Our target was primosomal replication protein N from Pseudomonadota, a protein that helps bacteria restart stalled DNA replication. The site was a stretch of beta strands and adjoining loops, with hydrophobic side chains bordered by polar and charged ones.

Here is the target sequence: MNCITLSGKLVERKALRYTPAGVAVSEGWLQHSSSQIESGVERLVEVEIAVVALGENARWLQAAPLGGAVKLTGFLAAKSRNSKAPVLHVNTLEFLEGNENGSILQEEG

We started from this 86-residue minibinder: SEYVFTEEDVAELEEIIAGLEEVLANIYDPAAGKRFLELMPRLAALMKKFQNAGSVSEEAKRLMDRAVDLNNKIHMAYVNADDSSQ

Modelled complex:
Amino acid sequence: MNCITLSGKLVERKALRYTPAGVAVSEGWLQHSSSQIESGVERLVEVEIAVVALGENARWLQAAPLGGAVKLTGFLAAKSRNSKAPVLHVNTLEFLEGNENGSILQEEG
Amino acid sequence: SEYVFTEEDVAELEEIIAGLEEVLANIYDPAAGKRFLELMPRLAALMKKFQNAGSVSEEAKRLMDRAVDLNNKIHMAYVNADDSSQ
Repeated sequence: MNCITLSGKLVERKALRYTPAGVAVSEGWLQHSSSQIESGVERLVEVEIAVVALGENARWLQAAPLGGAVKLTGFLAAKSRNSKAPVLHVNTLEFLEGNENGSILQEEG
Repeated sequence: SEYVFTEEDVAELEEIIAGLEEVLANIYDPAAGKRFLELMPRLAALMKKFQNAGSVSEEAKRLMDRAVDLNNKIHMAYVNADDSSQ
């Protein structure tokens, strides 16, 4: 099972690109912030993670205002064969309301 | 239940799997790209039904695992076609 749900703010994105098959690709960065309970103690957690989306999700990611809140589901993979940096491959994307700051309970996959 | 994974959903899933197998086999053809874009929302809808179903058959579980595996491989192939050029 490799299934991740994560919400946060879209803080950066690269220009839209296309595969040789004509599928749109959008790459960006999601900034997540939440409060988590660990061993009975509340902790603030912050993380940035690279994200990549295809097709309609890529177009939606490009249309989103920077700093906008989104909720993503997808899977994790390495950025490349020469990197251990994780990238979240988006299966679904949902825009959140403008007064949310992307805090949500993290789901472990 | 409002979220029942029916025999019609299983048949749709089988059709999606066949389509995803063709996409992966022809991964760089523009026709395969267009086909994948048509299959993405159909699979997403079935994944939601499957997740919310009270119970599902062992056949439905096996088919969903296959569809997810194909989807993820196609994602990786499309994304990495640009990245692996270095």

The binder's third helix made most of the contacts, lying against target V52, L54, F75 and H89 and reaching R17 and N91. Helix 2 and the loop before it supplied the rest. All the structures and outcomes here are model predictions, untested by experiment. Each round made substitutions in the best binder so far, which I'll call the template.

Under N72D and Y78H, our first round, predicted binding was far worse. The variant could not be placed reliably on the target. In helix 3, N72 had rested on target F75, and Y78 had spanned target T19, A21, V23 and L54. A charge beside an aromatic ring and a smaller, more polar ring on that patch were both plausible liabilities. The starting design remained the template.

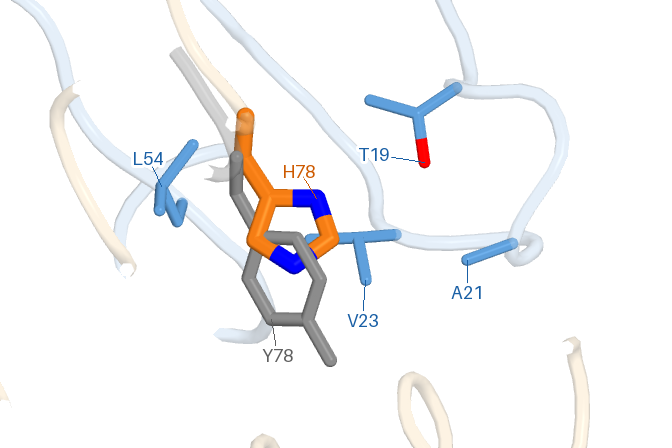
Binder Y78H, with the old side chain gray, the new one orange, and target T19, A21, V23 and L54 blue. Only one of the repeated predictions is pictured each time, with dashes for its possible hydrogen bonds; only those that persist from model to model count as bonds in the text.

In round two, the P30K, K48Q and M76I variant was predicted to outperform the template. In helix 2, K30 settled against target A21, which proline had only grazed, while position 48 still had no lasting contact. In helix 3, I76 kept methionine's partners, target F75 and A77. A stiffer, branched side chain may have suited that surface, though no substitution was isolated. All three were carried forward.

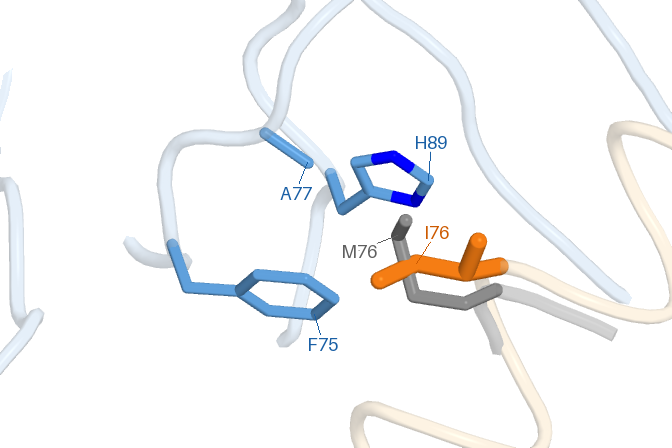
Binder M76I beside target F75, A77 and H89.

Round three brought G33D and M47Q, and modelled binding was greatly diminished. No dependable arrangement of the complex emerged. Both positions lay in helix 2, where G33 had brushed target A21 and V23, and M47 target N91. Aspartate may have forced bulk and charge into a tight nonpolar spot, but glutamine could also have contributed.

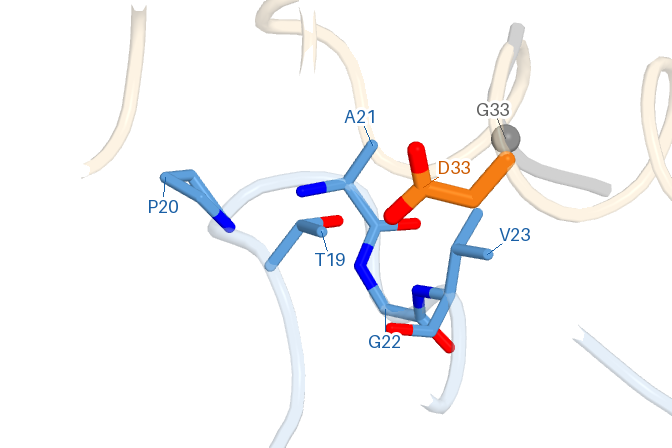
Binder G33D, laid onto the earlier design's pose, near target A21, G22 and V23.

Following N80R in round four, the binder was predicted to bind more strongly. Near the end of helix 3, asparagine had scarcely reached target K79. Arginine hydrogen-bonded to the backbone of target A78 and lay against target S80. Its length and hydrogen-bonding tip probably let it engage this edge of the site. This variant became the template.

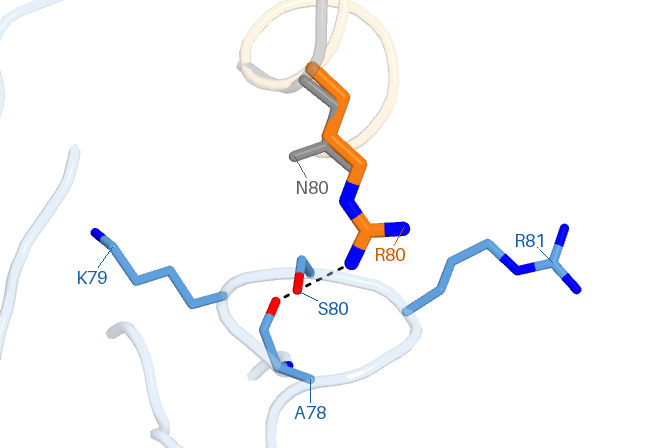
Binder N80R beside target A78, K79, S80 and R81.

Under N72L and R80N in round five, computed binding was much worse. L72 still met target F75, but restoring asparagine at binder position 80 gave up target A78 and S80. Binder H75 also lost target H89, and binder I76 lost target F75. Undoing the previous gain probably explained some of the drop, with leucine's share unknown.

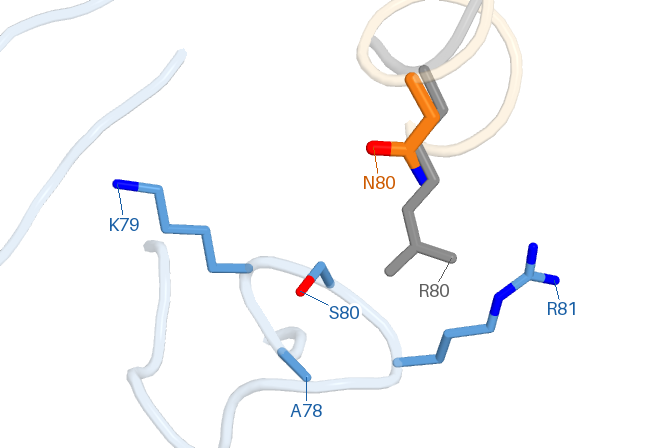
Binder R80N beside target A78, K79, S80 and R81.

Round six's L37F and D82S variant performed far below the template in the predictions. In helix 2, F37 made fuller contact with target V23, L54 and G55. In helix 3, S82 replaced aspartate's salt bridge to target R17 with a hydrogen bond, while binder D83 took over the bridge. However, binder M40 lost target L54, binder Y78 lost target A21, and binder V79 lost its backbone hydrogen bond to R17. The new contacts may have displaced more useful ones.

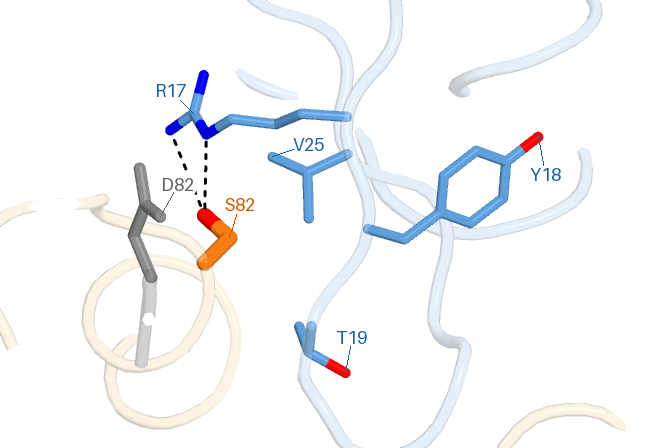
Binder D82S beside target R17, T19 and V25.

With Y28W and A81R in round seven, predicted binding was roughly preserved. In the binder's loop, tryptophan rested on target P20 as tyrosine had. At binder position 81, arginine gave up alanine's contact with P20 and only skimmed target R17. The larger side chains offered no evident net benefit, and the template stayed.

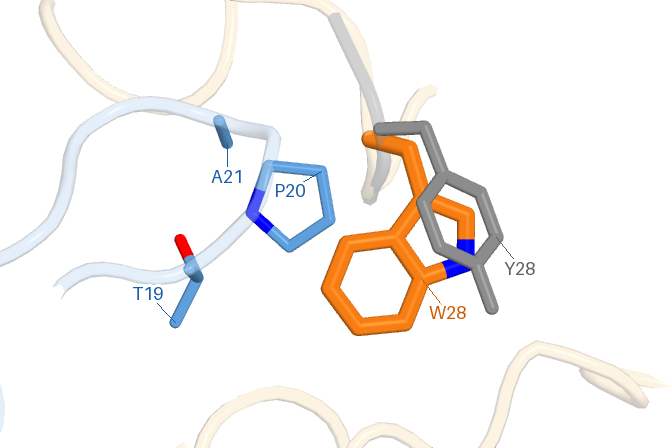
Binder Y28W beside target T19, P20 and A21.

Following G33W in round eight, the binder was expected to bind far more weakly. The model found no convincing placement for it. Glycine had sat just within reach of target A21 and V23, and this time it was the only residue changed. Together with round three, that suggested helix 2 passed too close to the target here to accommodate a sizeable side chain.

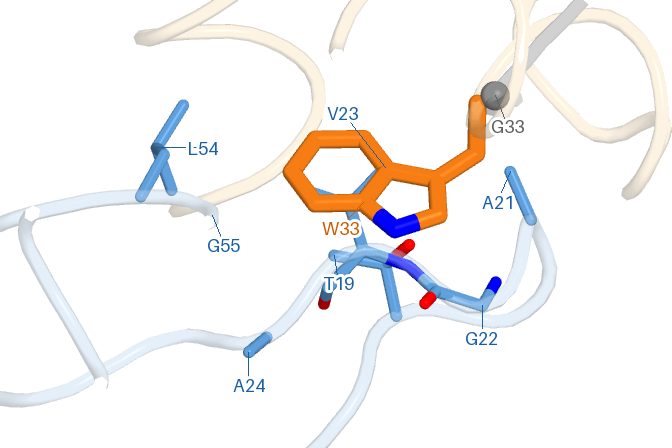
Binder G33W, laid onto the earlier design's pose, near target A21, V23 and L54.

Under Y28D, A44I and D65K in round nine, modelled binding was essentially unaffected. D28 lost most of the ring's contact with target P20, I44 in helix 2 newly reached target N91, and position 65 stayed out of the interface. Binder M40 also slipped off target L54. Gains and losses may have cancelled, and none of these substitutions was kept.

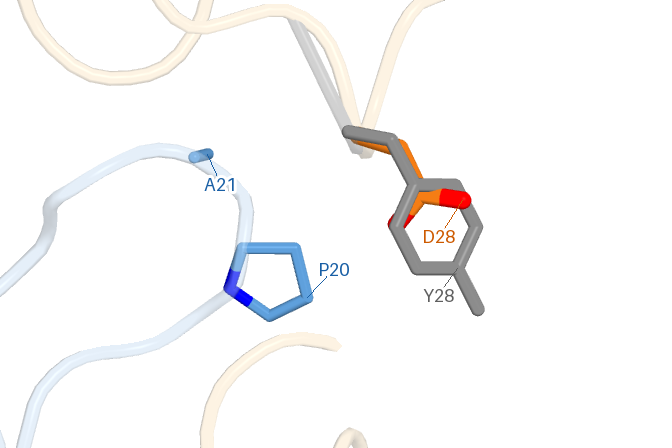
Binder Y28D beside target P20 and A21.

In round ten, the H75Y variant was predicted to perform far worse than the template. Histidine had nestled among target L54, F75 and H89, at the heart of the interface. Tyrosine kept those partners and added hydrogen bonds to the backbone of target V52 and V90. Yet binder N71 lost its hydrogen bond to target N91, and binder M40 and V79 parted from target L54 and H89, respectively. The longer ring may have wedged its neighbours away.

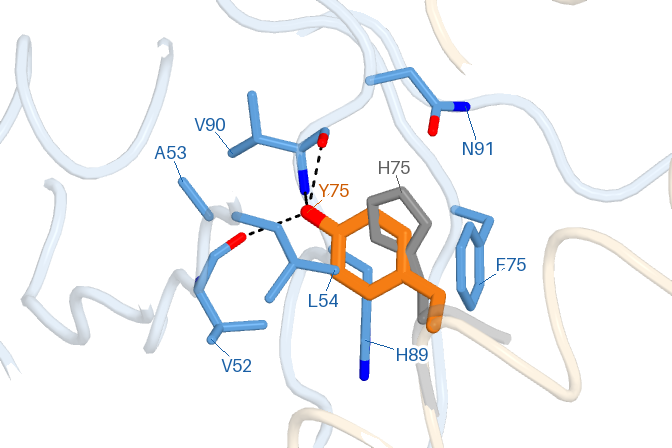
Binder H75Y among target V52, L54, F75, H89 and V90.

Round eleven paired V79S with R80K, and computed binding was sharply diminished. S79 kept its backbone hydrogen bond to target R17 and its contact with target V52, but lost target H89. K80 reproduced none of arginine's hold on target A78 and S80. The salt bridge from binder D82 to R17 also disappeared. Reduced hydrophobic cover and lysine's shorter reach could each have mattered.

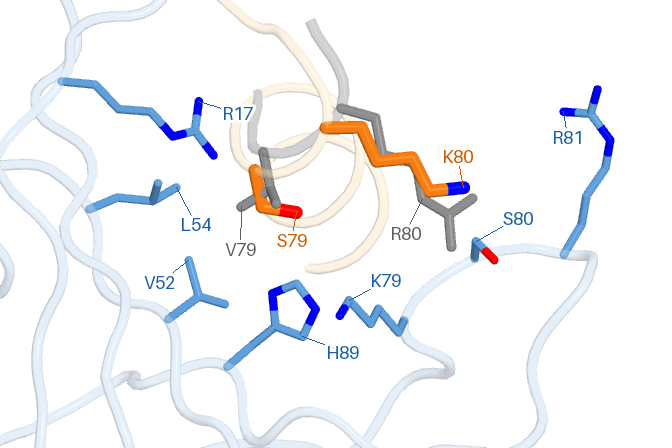
Binder V79S and R80K with target R17, V52, K79, S80 and H89.

Following M40F and A44I in round twelve, the binder was predicted to bind more strongly. Both new helix 2 side chains leaned on target N91, while binder F36 took over methionine's contact with target L54. The added hydrophobic bulk probably filled space along this flank, since even a polar residue offers a surface to rest against. Neither substitution was tried alone, and both entered the template.

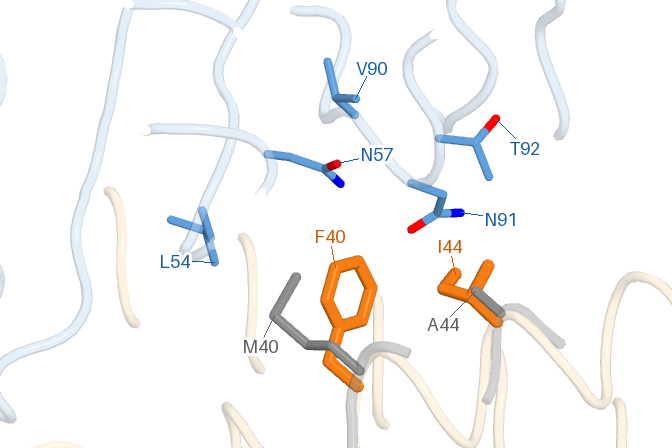
Binder M40F and A44I near target L54, N57, N91 and T92.

Under F40H and N71Y in round thirteen, predicted binding was far worse. H40 left target N91 and made only glancing contact with target L54 and N57. In helix 3, Y71 lost asparagine's hydrogen bond to N91 and found little in exchange. Loosening both helices around N91 seemed to outweigh new contacts elsewhere, including a hydrogen bond from binder H75 to target H89.

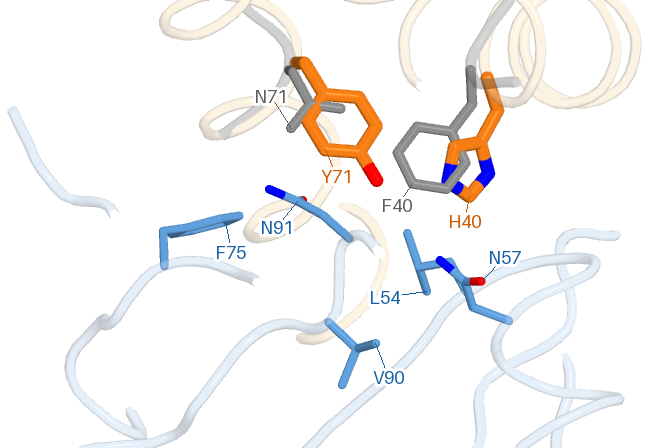
Binder F40H and N71Y near target L54, N57, F75 and N91.

Round fourteen's K30V, I44Q and S85T variant performed worse than the template in the model. The shorter V30 hardly reached target A21, Q44 still lay against target N91, and position 85 in the binder's tail remained peripheral. Looser packing at 30 or greater polarity at 44 might have been responsible, but the contacts did not settle it.

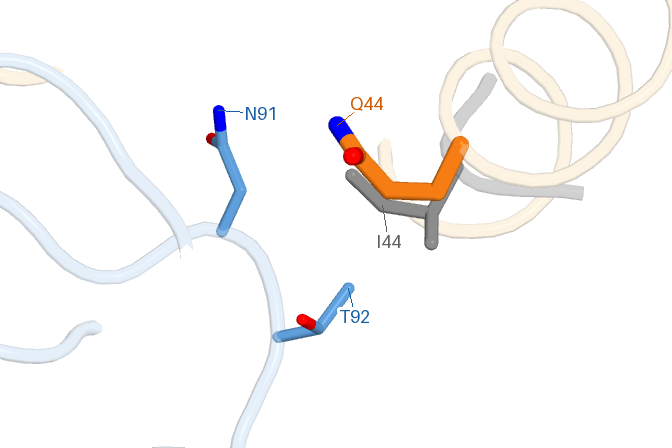
Binder I44Q beside target N91 and T92.

With I76L and R80K in round fifteen, expected binding was diminished. Leucine kept target F75 but traded target A77 for H89, and lysine held no stable contact. As in round eleven, positive charge alone did not preserve arginine's backbone hydrogen bond, although the altered branching at binder position 76 may also have cost something.

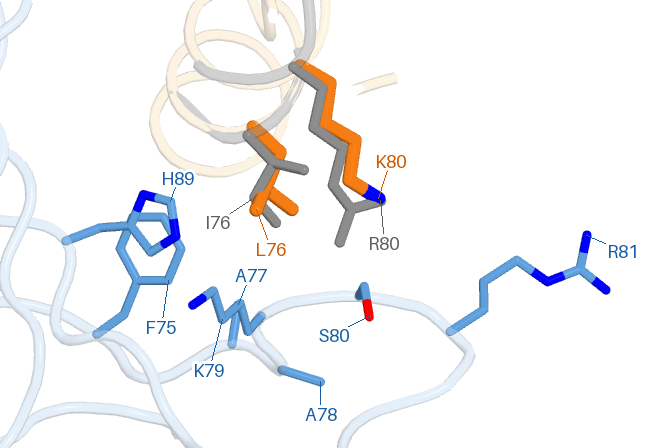
Binder I76L and R80K with target F75, A77, A78, S80 and H89.

Following I27Y, N71Q and Y78I in round sixteen, the binder was predicted to bind more weakly. Its loop position 27 still only brushed target A21, and Q71 retained the hydrogen bond to target N91. I78 kept target T19, V23 and L54 but lost A21, and binder F36 came off L54. Despite some gains along helix 3, isoleucine may have covered this patch less well than tyrosine's broad ring.

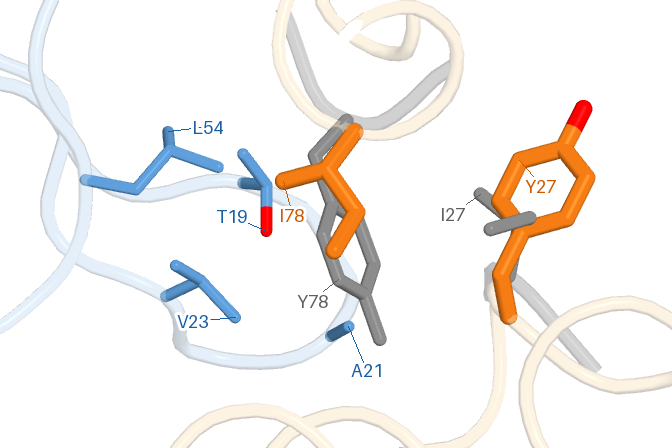
Binder Y78I and I27Y near target T19, A21, V23 and L54.

Under N72W and I76S in round seventeen, computed binding was much worse. Tryptophan covered target F75 and A77, but serine surrendered isoleucine's contacts with them, and binder R80 lost its hold on target A78 and S80. Bulk one helical turn away apparently could not replace a hydrophobic side chain at 76, or was itself disruptive.

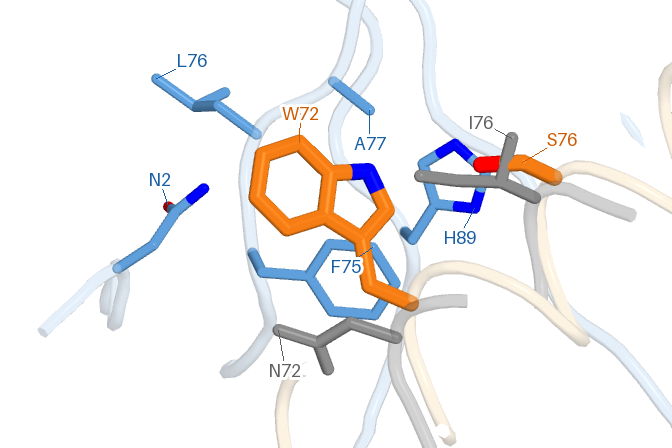
Binder N72W and I76S near target F75, A77 and H89.

The best design was therefore the template from round twelve, carrying P30K, M40F, A44I, K48Q, M76I and N80R. It was predicted to bind far better than the start, with a confidently modelled interface.

Here is its sequence: SEYVFTEEDVAELEEIIAGLEEVLANIYDKAAGKRFLELFPRLIALMQKFQNAGSVSEEAKRLMDRAVDLNNKIHIAYVRADDSSQ

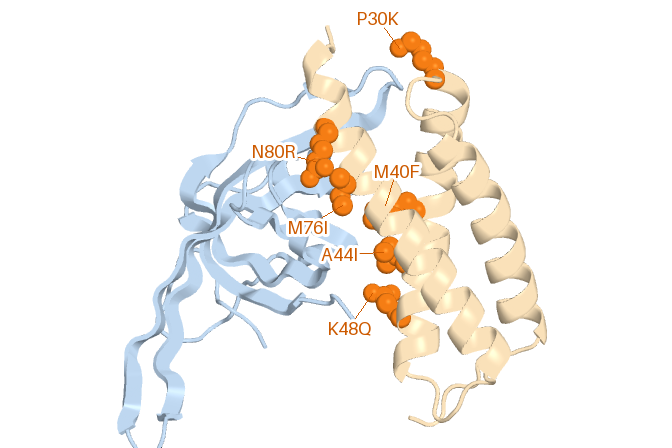
The whole final complex, with the target pale blue, the binder pale orange, and side chains that differ from the start as orange spheres.

So what did this target want from a binder? The predictions favored a closely fitted helix 3, with histidine at 75 against target L54 and F75, isoleucine at 76 over target F75 and A77, tyrosine at 78 across target T19, A21, V23 and L54, and valine at 79 on target V52 and H89. Around that core they favored polar anchors: binder N71 to target N91, binder R80 to the backbone of target A78, and binder D82 to target R17. In helix 2, they favored lysine at 30 beside target A21, phenylalanine at 36 on target L54, and hydrophobic bulk at 40 and 44 beside target N91.

The clearest evidence, from single substitutions, supported arginine at binder position 80 and argued against bulk at 33 or tyrosine at 75. Combined substitutions warned more tentatively against serine at 76, 79 or 82, lysine at 80, and replacing the binder's N72 or Y78. Above all, the predictions discouraged gaining a local contact at the expense of the surrounding fit.